Scientist: The binder covers a helical stretch and neighbouring loops on methylaspartate mutase from an unclassified Streptomyces. The target sequence, possibly one domain of the protein, is: MNGRAFAGRRLHVVVSGLSSDAHLWNLVHLQLFLEDLGHEVANLGNTTPDATIVEACRTGRPDLLVISTVNGHGRTDGLRLIRTLRAVPSLAALPAVIGGKLGIDGRDHADARLLAAGYDAVFDDAAEGGPESGLVRFEAFLGRQAAGHSRGRPTAGAGAA

The starting design, an 80-residue minibinder, is: PPYLTEEELQALREYFADLGEAITEFVRANAGTEEGRARSRRLVRIIKEHVNIILRRVGDDKEARQINFDFLDFLDMLLQ

A model of the two together, with the target as the first chain:
């Protein structure tokens, strides 16, 4: 759409890889994707220590943290990060998501554990529909965050959109 | 020691060579429209920020610094 009806809610998003993942290309494409949608991005880059991610969120006070990792260690490293993040009182409610290649082939185990540990959404490339379906779901998630007054996860059960 | 070994220097050269090929293909694929060229400029900016982080990490290691400077020069040339 031409953006005429757009409410103008620009998200401030921290994007980061994890400490054991040296891949950069996924983070670059993610930033381009977010900027194309009109959001402001602070990209912390690859091989980013947990403490650096937590401090960036604490000081920058973003609207959203997005972790992207593709080295196959995402389940383990992602669990460690989110536990550290949620232990900081000012970050307990920060929306946080993780995506990419999160595990070898543990489809139902990786998502459930990451959500239980405190991520608000998980976008595993191995999920049904592959990475492109994940981007569609991620864009929908971003739309809900940008719509402003979110009372946490939508519980109306509509799920239509 | 803070200085990279010859093997680590070679790995850094290969890292930038692979990245440079990917960037070049991206820039070429997007060259046909102003929107694509603007996207390429944004991509290069993001990568330059990352290379500057690496440059700060290598300190006064002259060979590692030169590898990073050569890659930054390559990125500038792509934007010409």
């Amino acid at each position: 759409m031409n953006g005429r009806a757009f409410a103008g809610r620009r998200l401030h998003v921290v994007v980061s890889g994890l400490s054991s993942d040296a891949h950069l290309w996924n983070l670059v494409h993610l930033q381009l994707f977010l900027e194309d949608l009109g959001h402001e991005v602070a990209n912390l880059g690859n091989t980013t220590p947990d403490a650096t991610i937590v401090e960036a969120c604490r000081t920058g006070r973003p609207d959203l943290l997005v972790i992207s990792t593709v080295n196959g260690h995402g389940r383990t490293d992602g669990l460690r990060l989110i536990r550290t993040l949620r232990a900081v009182p000012s970050l307990a409610a920060l929306p946080a998501v993780i995506g990419g290649k999160l595990g070898i082939d543990g489809r139902d185990h990786a998502d459930a554990r990451l959500l239980a540990a405190g991520y608000d959404a998980v976008f595993d490339d191995a999920a049904e529909g592959g990475p492109e379906s994940g981007l569609v779901r991620f864009e929908a998630f971003l739309g809900r965050q940008a719509a402003g007054h979110s009372r946490g996860r939508p519980t109306a059960g509509a799920g239509a959109a | 020691p803070p200085y990279l070994t010859e093997e680590e220097l070679q790995a850094l050269r290969e890292y930038f060579a692979d990245l440079g090929e990917a960037i070049t293909e991206f820039v070429r694929a997007n060259a046909g429209t102003e929107e694509g060229r603007a996207r390429s400029r944004r991509l290069v900016r993001i990568i330059k920020e990352h290379v500057n982080i690496i440059l700060r990490r290598v300190g006064d290691d002259k060979e590692a610094r030169q590898i990073n400077f050569d890659f930054l020069d390559f990125l500038d040339m792509l934007l010409q």

What is that surface like?

Colleague: The target offers nonpolar side chains at L24, W25, V28 and L32, beside the acidic E35 and D36. The binder's first two helices lie against them. Every structure and change in binding here is a computed prediction, with nothing measured in the lab.

Scientist: Call the best design so far the parent. The first trial changes I to L at position 46 and H to Y at position 50. Is that predicted to be harmful or helpful?

Colleague: Harmful, apparently, so the parent stays. On the binder's second helix, I46 rests against target V28, Q31 and L32, and H50 against target L24. The variant cannot be placed reliably, and this trial alone cannot separate the substitutions.

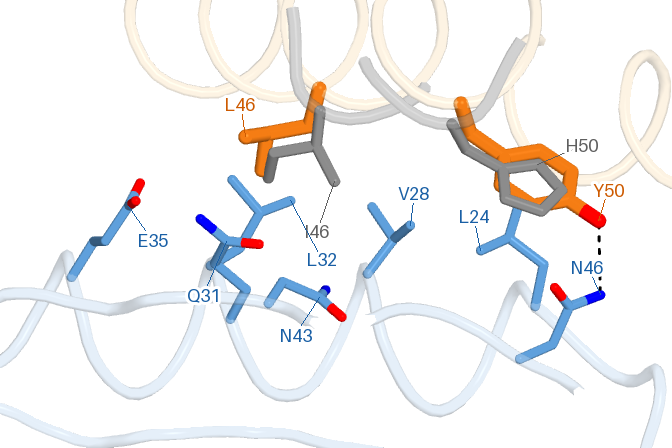
I to L at position 46 and H to Y at position 50 near target L24, V28, Q31 and L32, with old side chains gray, new ones orange and target residues blue. Dashes in these pictures mark polar contacts in a single prediction; the discussion ignores those that don't recur across predictions.

Scientist: Gain, loss or no change from R to L at position 42?

Colleague: A large predicted loss. This second-helix arginine lies against target L32 and forms salt bridges with E35 and D36. Leucine cannot pair with those acids, which may explain why no dependable binding arrangement emerges.

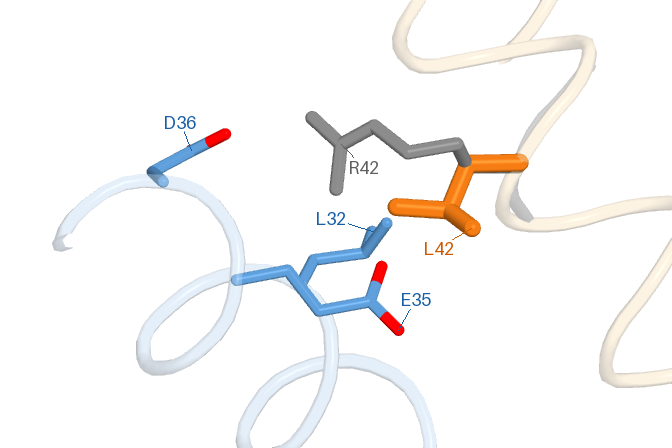
R to L at position 42, overlaid on the parent's pose, with target L32, E35 and D36.

Scientist: Judge D to E at position 18: does predicted binding drop?

Colleague: No, it holds steady, and the parent keeps aspartate. Neither acid makes a lasting target contact from this first-helix position, and the charge is unchanged.

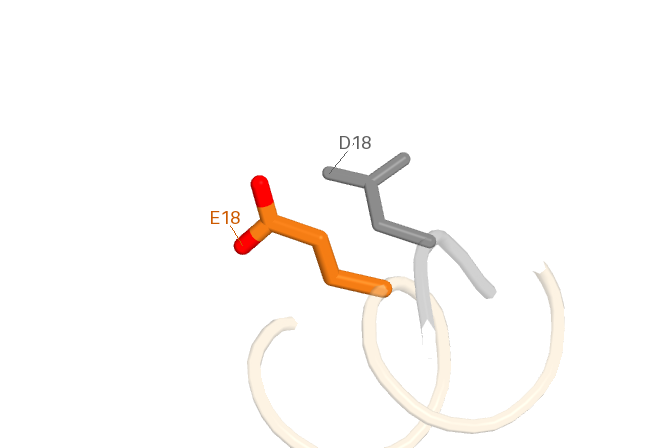
D to E at position 18, with no target residue close enough to draw.

Scientist: Can a variant with I to D at position 46 out-bind the parent?

Colleague: No, it is predicted to fall far short. Its placement is uncertain, but aspartate would put a charge where isoleucine meets the target's nonpolar V28 and L32. Burying an unpaired charge is generally costly.

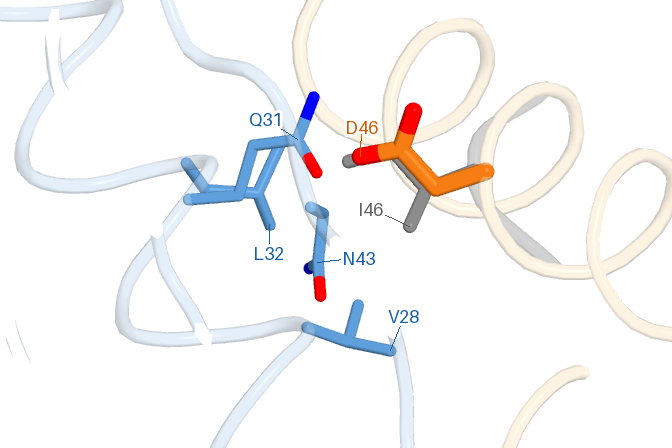
I to D at position 46, overlaid on the parent's pose, with target V28, Q31 and L32.

Scientist: Is I to L at position 46 harmful or helpful on its own?

Colleague: Harmful, the prediction says, and again there is no trustworthy pose. Leucine is about as greasy as isoleucine but branches farther from the backbone, so the fit against target V28, Q31 and L32 probably depends on shape too.

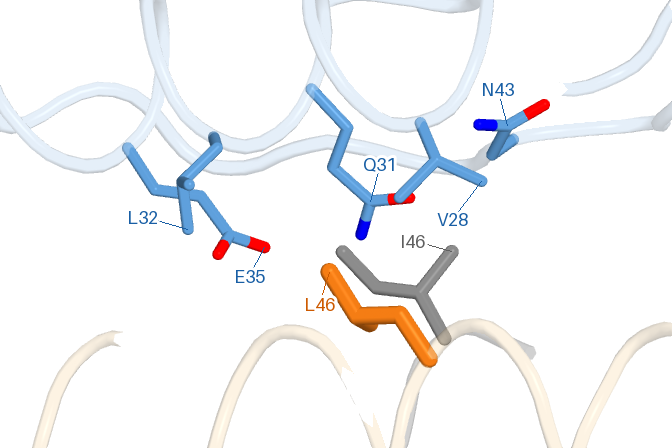
I to L at position 46, with target V28, Q31 and L32.

Scientist: Gain, loss or no change from A to I at position 22?

Colleague: Essentially no predicted change, so alanine stays. Either residue touches target W25 from the first helix. Binder I23 loses contact with W25, and binder R39 with target L32, perhaps offsetting any benefit of the extra bulk.

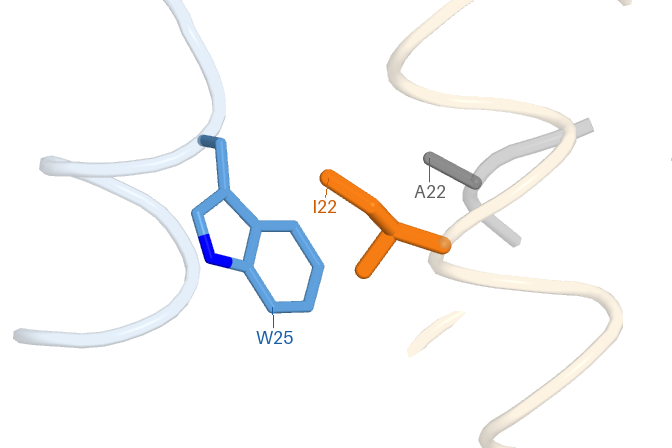
A to I at position 22, with target W25.

Scientist: Take Y to L at position 15: does predicted binding drop?

Colleague: No, it climbs sharply, and this becomes the parent. From the first helix, both residues only graze target A22, L24 and N46, so the contacts don't explain the gain. The smaller leucine may sit more easily beside those loops.

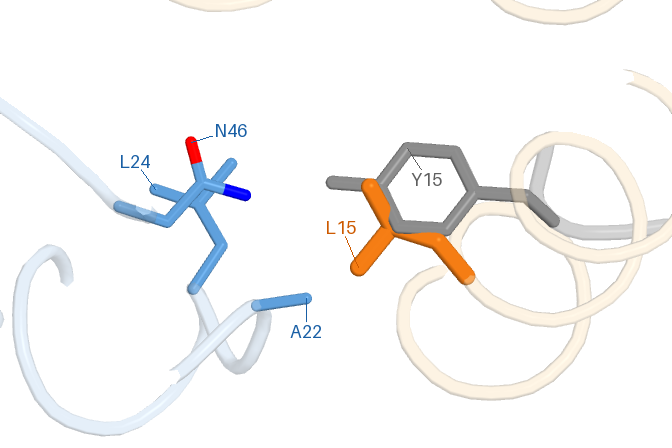
Y to L at position 15, with target A22, L24 and N46.

Scientist: Can I to W at position 47 beat that new parent?

Colleague: No, its predicted binding falls far short. The second-helix isoleucine touches target V28. Tryptophan reaches L24 and W25 as well, but binder L43 loses its contact with V28, suggesting that the large ring disturbs neighbouring packing.

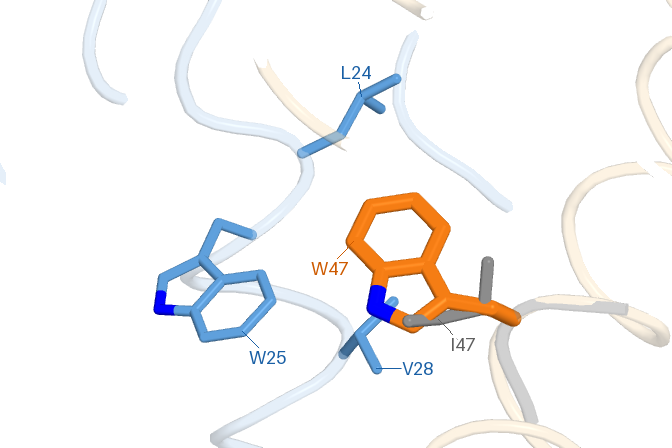
I to W at position 47, with target L24, W25 and V28.

Scientist: Are A to K at position 22 and M to R at position 77 harmful or helpful together?

Colleague: Helpful, as modelled, and both carry forward. Lysine lies against target W25, as alanine does, and its long chain and positive charge can suit an aromatic ring. Position 77, on the third helix, has no persistent target contact either way. Neither substitution can be credited alone.

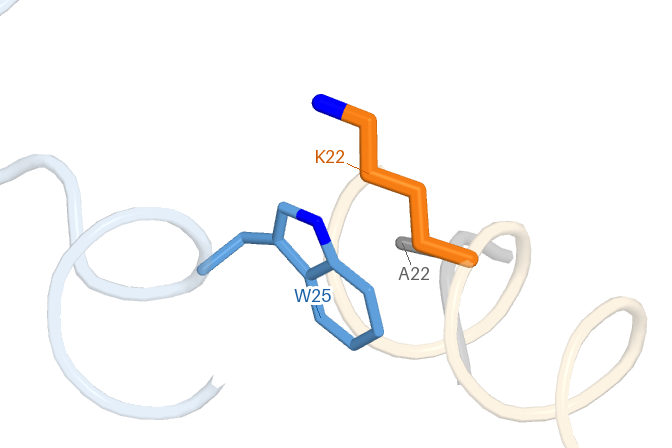
A to K at position 22, with target W25.

Scientist: Gain, loss or no change from R to K at position 42 with L to W at position 43?

Colleague: A predicted loss. Lysine keeps the contact with target L32 but lacks arginine's bridges to E35 and D36. Next door, tryptophan keeps leucine's contacts with target W25, V28 and L32 and adds H29. Lost charge pairing, crowding or both could be responsible.

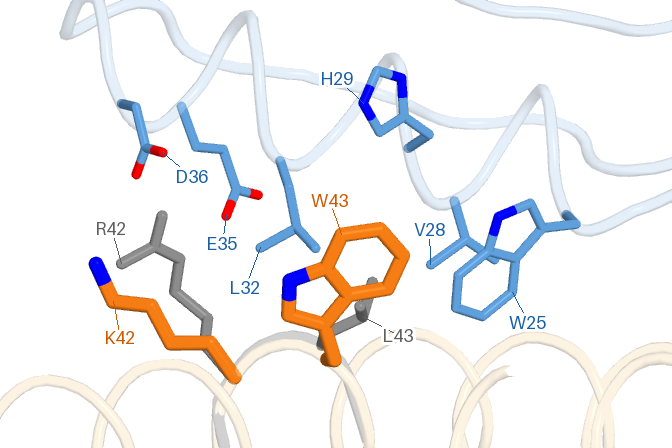
R to K at position 42 and L to W at position 43, with target W25, V28, H29, L32, E35 and D36.

Scientist: Judge D to R at position 18: does predicted binding drop?

Colleague: Yes, it drops. Neither residue consistently touches the target, so contacts offer no explanation. Since glutamate is tolerated here, the charge reversal may matter.

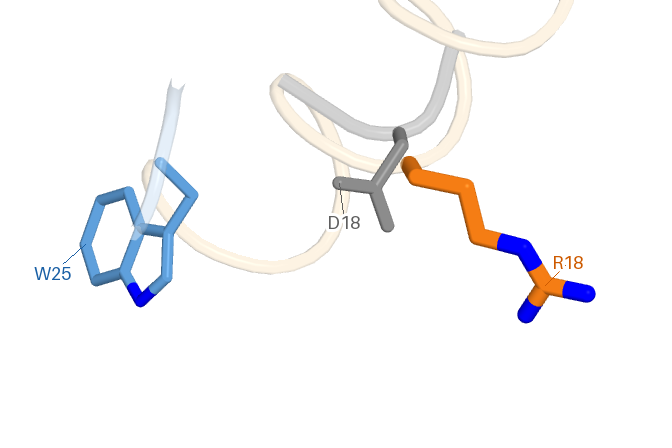
D to R at position 18, with target W25.

Scientist: Can a variant with N to V at position 68 out-bind the parent?

Colleague: No, the prediction is a tie, and asparagine stays. Neither side chain engages the target from this third-helix site.

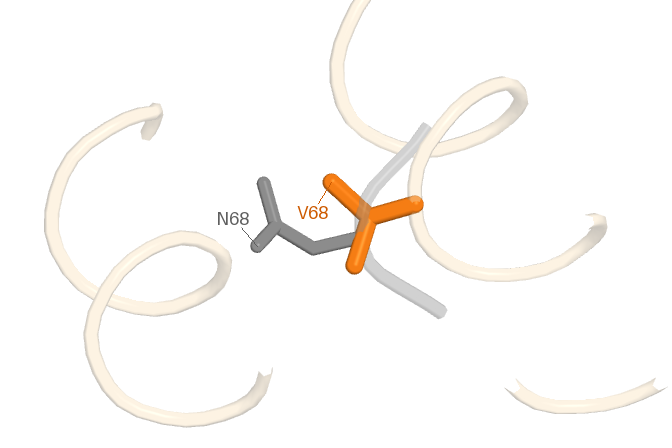
N to V at position 68, with no target residue close enough to draw.

Scientist: Is N to S at position 68 harmful or helpful?

Colleague: Helpful, by the prediction, and serine joins the parent. It makes no regular target contact either, leaving the gain unexplained. An effect within the binder's own fold is possible.

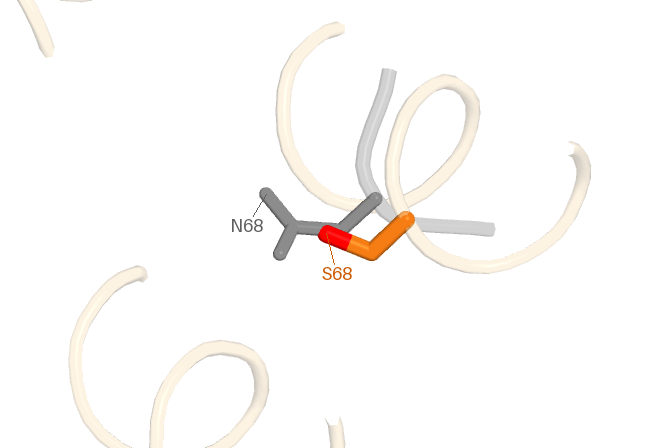
N to S at position 68, with no target residue near enough to show.

Scientist: Gain, loss or no change from H to Q at position 50?

Colleague: A predicted gain, which carries forward. In the parent, histidine touches target L24, V28 and N43. Glutamine stays against L24 and hydrogen-bonds to the backbone of N43, while binder R45 gains a salt bridge with target E35. The flexible amide may reach that backbone more readily than a rigid ring.

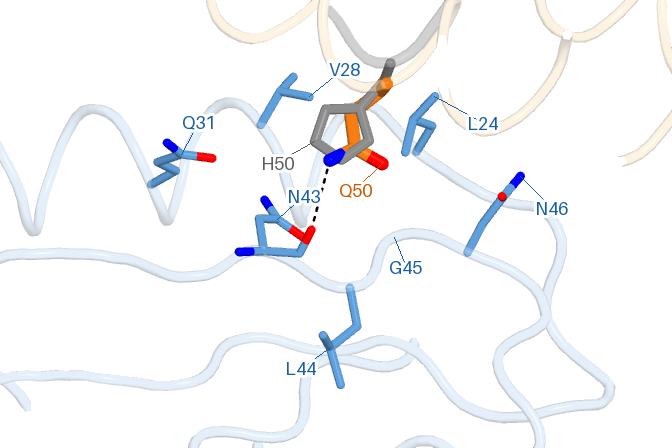
H to Q at position 50, with target L24, V28, N43 and their neighbours.

Scientist: Consider I to F at position 23: does predicted binding drop?

Colleague: No, it holds steady, and isoleucine stays. Both residues merely brush target W25 from the first helix, so the ring seems to add little.

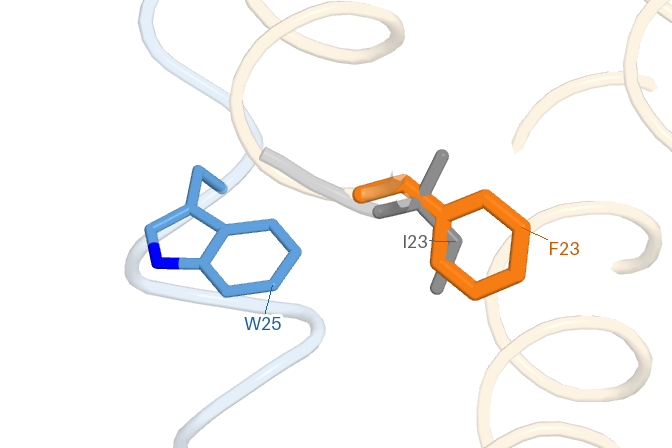
I to F at position 23, with target W25.

Scientist: Can R to K at position 45 beat the parent?

Colleague: No, it ties in predicted binding and isn't kept. This second-helix position loses its bridge to target E35, while binder I23 settles against target W25. Either the bridge matters little or the new packing compensates.

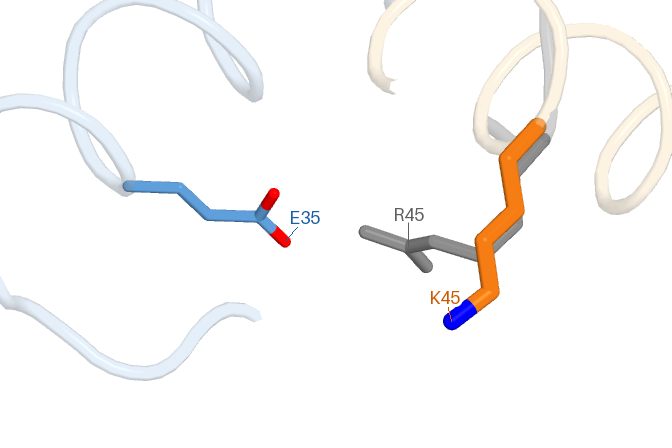
R to K at position 45, with target E35.

Scientist: Are E to Q at binder position 35 and R to H at position 45 harmful or helpful?

Colleague: Neither, as modelled, so the parent stands. Position 35, on the second helix, has no stable target contact before or after. Histidine lacks the bridge to target E35, binder R42 loses its bridge to target D36, and binder I23 gains packing against target W25. Those bridges appear dispensable in this combination.

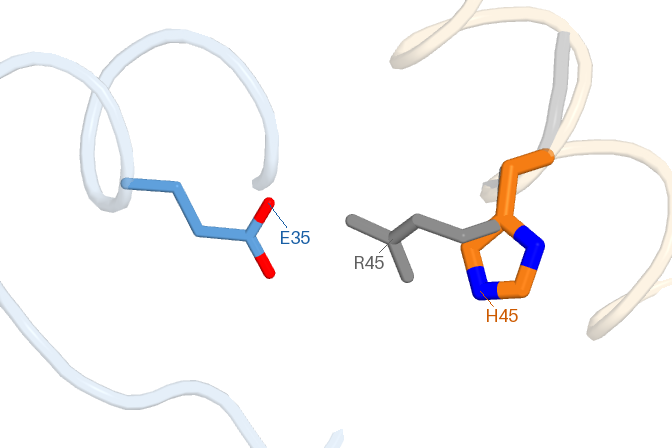
R to H at position 45, with target E35.

Scientist: Gain, loss or no change from K to E at position 22 with R to K at position 42?

Colleague: No real change is predicted, and neither is kept. Glutamate still lies against target W25, so a positive charge seems unnecessary there. Lysine at 42 preserves both the contact with target L32 and the bridge to D36.

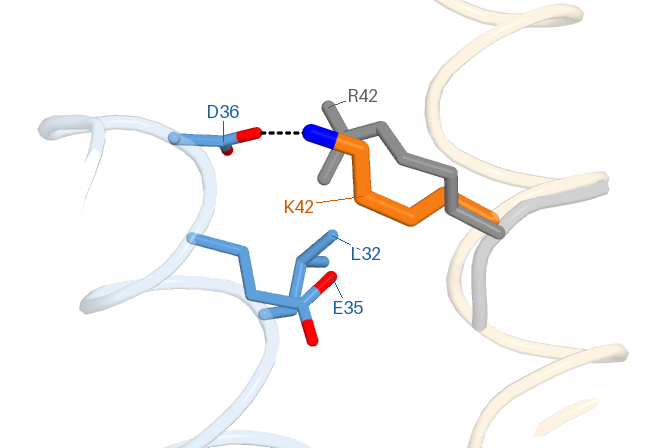
R to K at position 42, with target L32, E35 and D36.

Scientist: Which design ranks best overall?

Colleague: The one combining Y to L at position 15, A to K at 22, H to Q at 50, N to S at 68 and M to R at 77. Its predicted binding is far better than the start's, and its interface is confidently modelled. Its sequence is: PPYLTEEELQALRELFADLGEKITEFVRANAGTEEGRARSRRLVRIIKEQVNIILRRVGDDKEARQISFDFLDFLDRLLQ

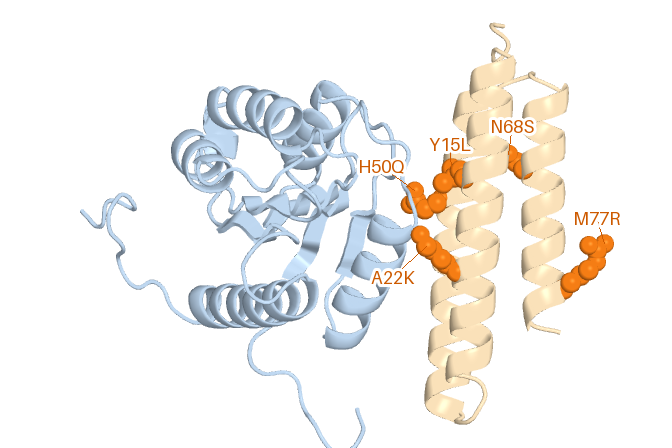
The whole final complex, with the target pale blue, the binder pale orange and side chains that differ from the start as orange spheres.

Scientist: So what does this target want from a binder?

Colleague: The predictions favor moderately sized nonpolar side chains at the centre: binder L43, I46 and I47 around target V28, and binder L15 and L19 by target L24. Binder F26 adds packing against target L32, while position 22 accepts varied side chains against target W25.

Around that centre, they favor a positive residue at binder position 42, facing the target's acids, and glutamine at 50 for the backbone of target N43. Binder R39 pairs with target D36, and binder R57 hydrogen-bonds to the target loop at L44, N46 and T47, though neither arginine is tested by substitution. Serine is favored at binder position 68 despite lacking direct contact.

In the binder, the predictions argue against tyrosine at 15, arginine at 18, leucine at 42, leucine or aspartate at 46, tryptophan at 47, and lysine at 42 combined with tryptophan at 43. On this target's nonpolar patch, fit appears to count for more than bulk.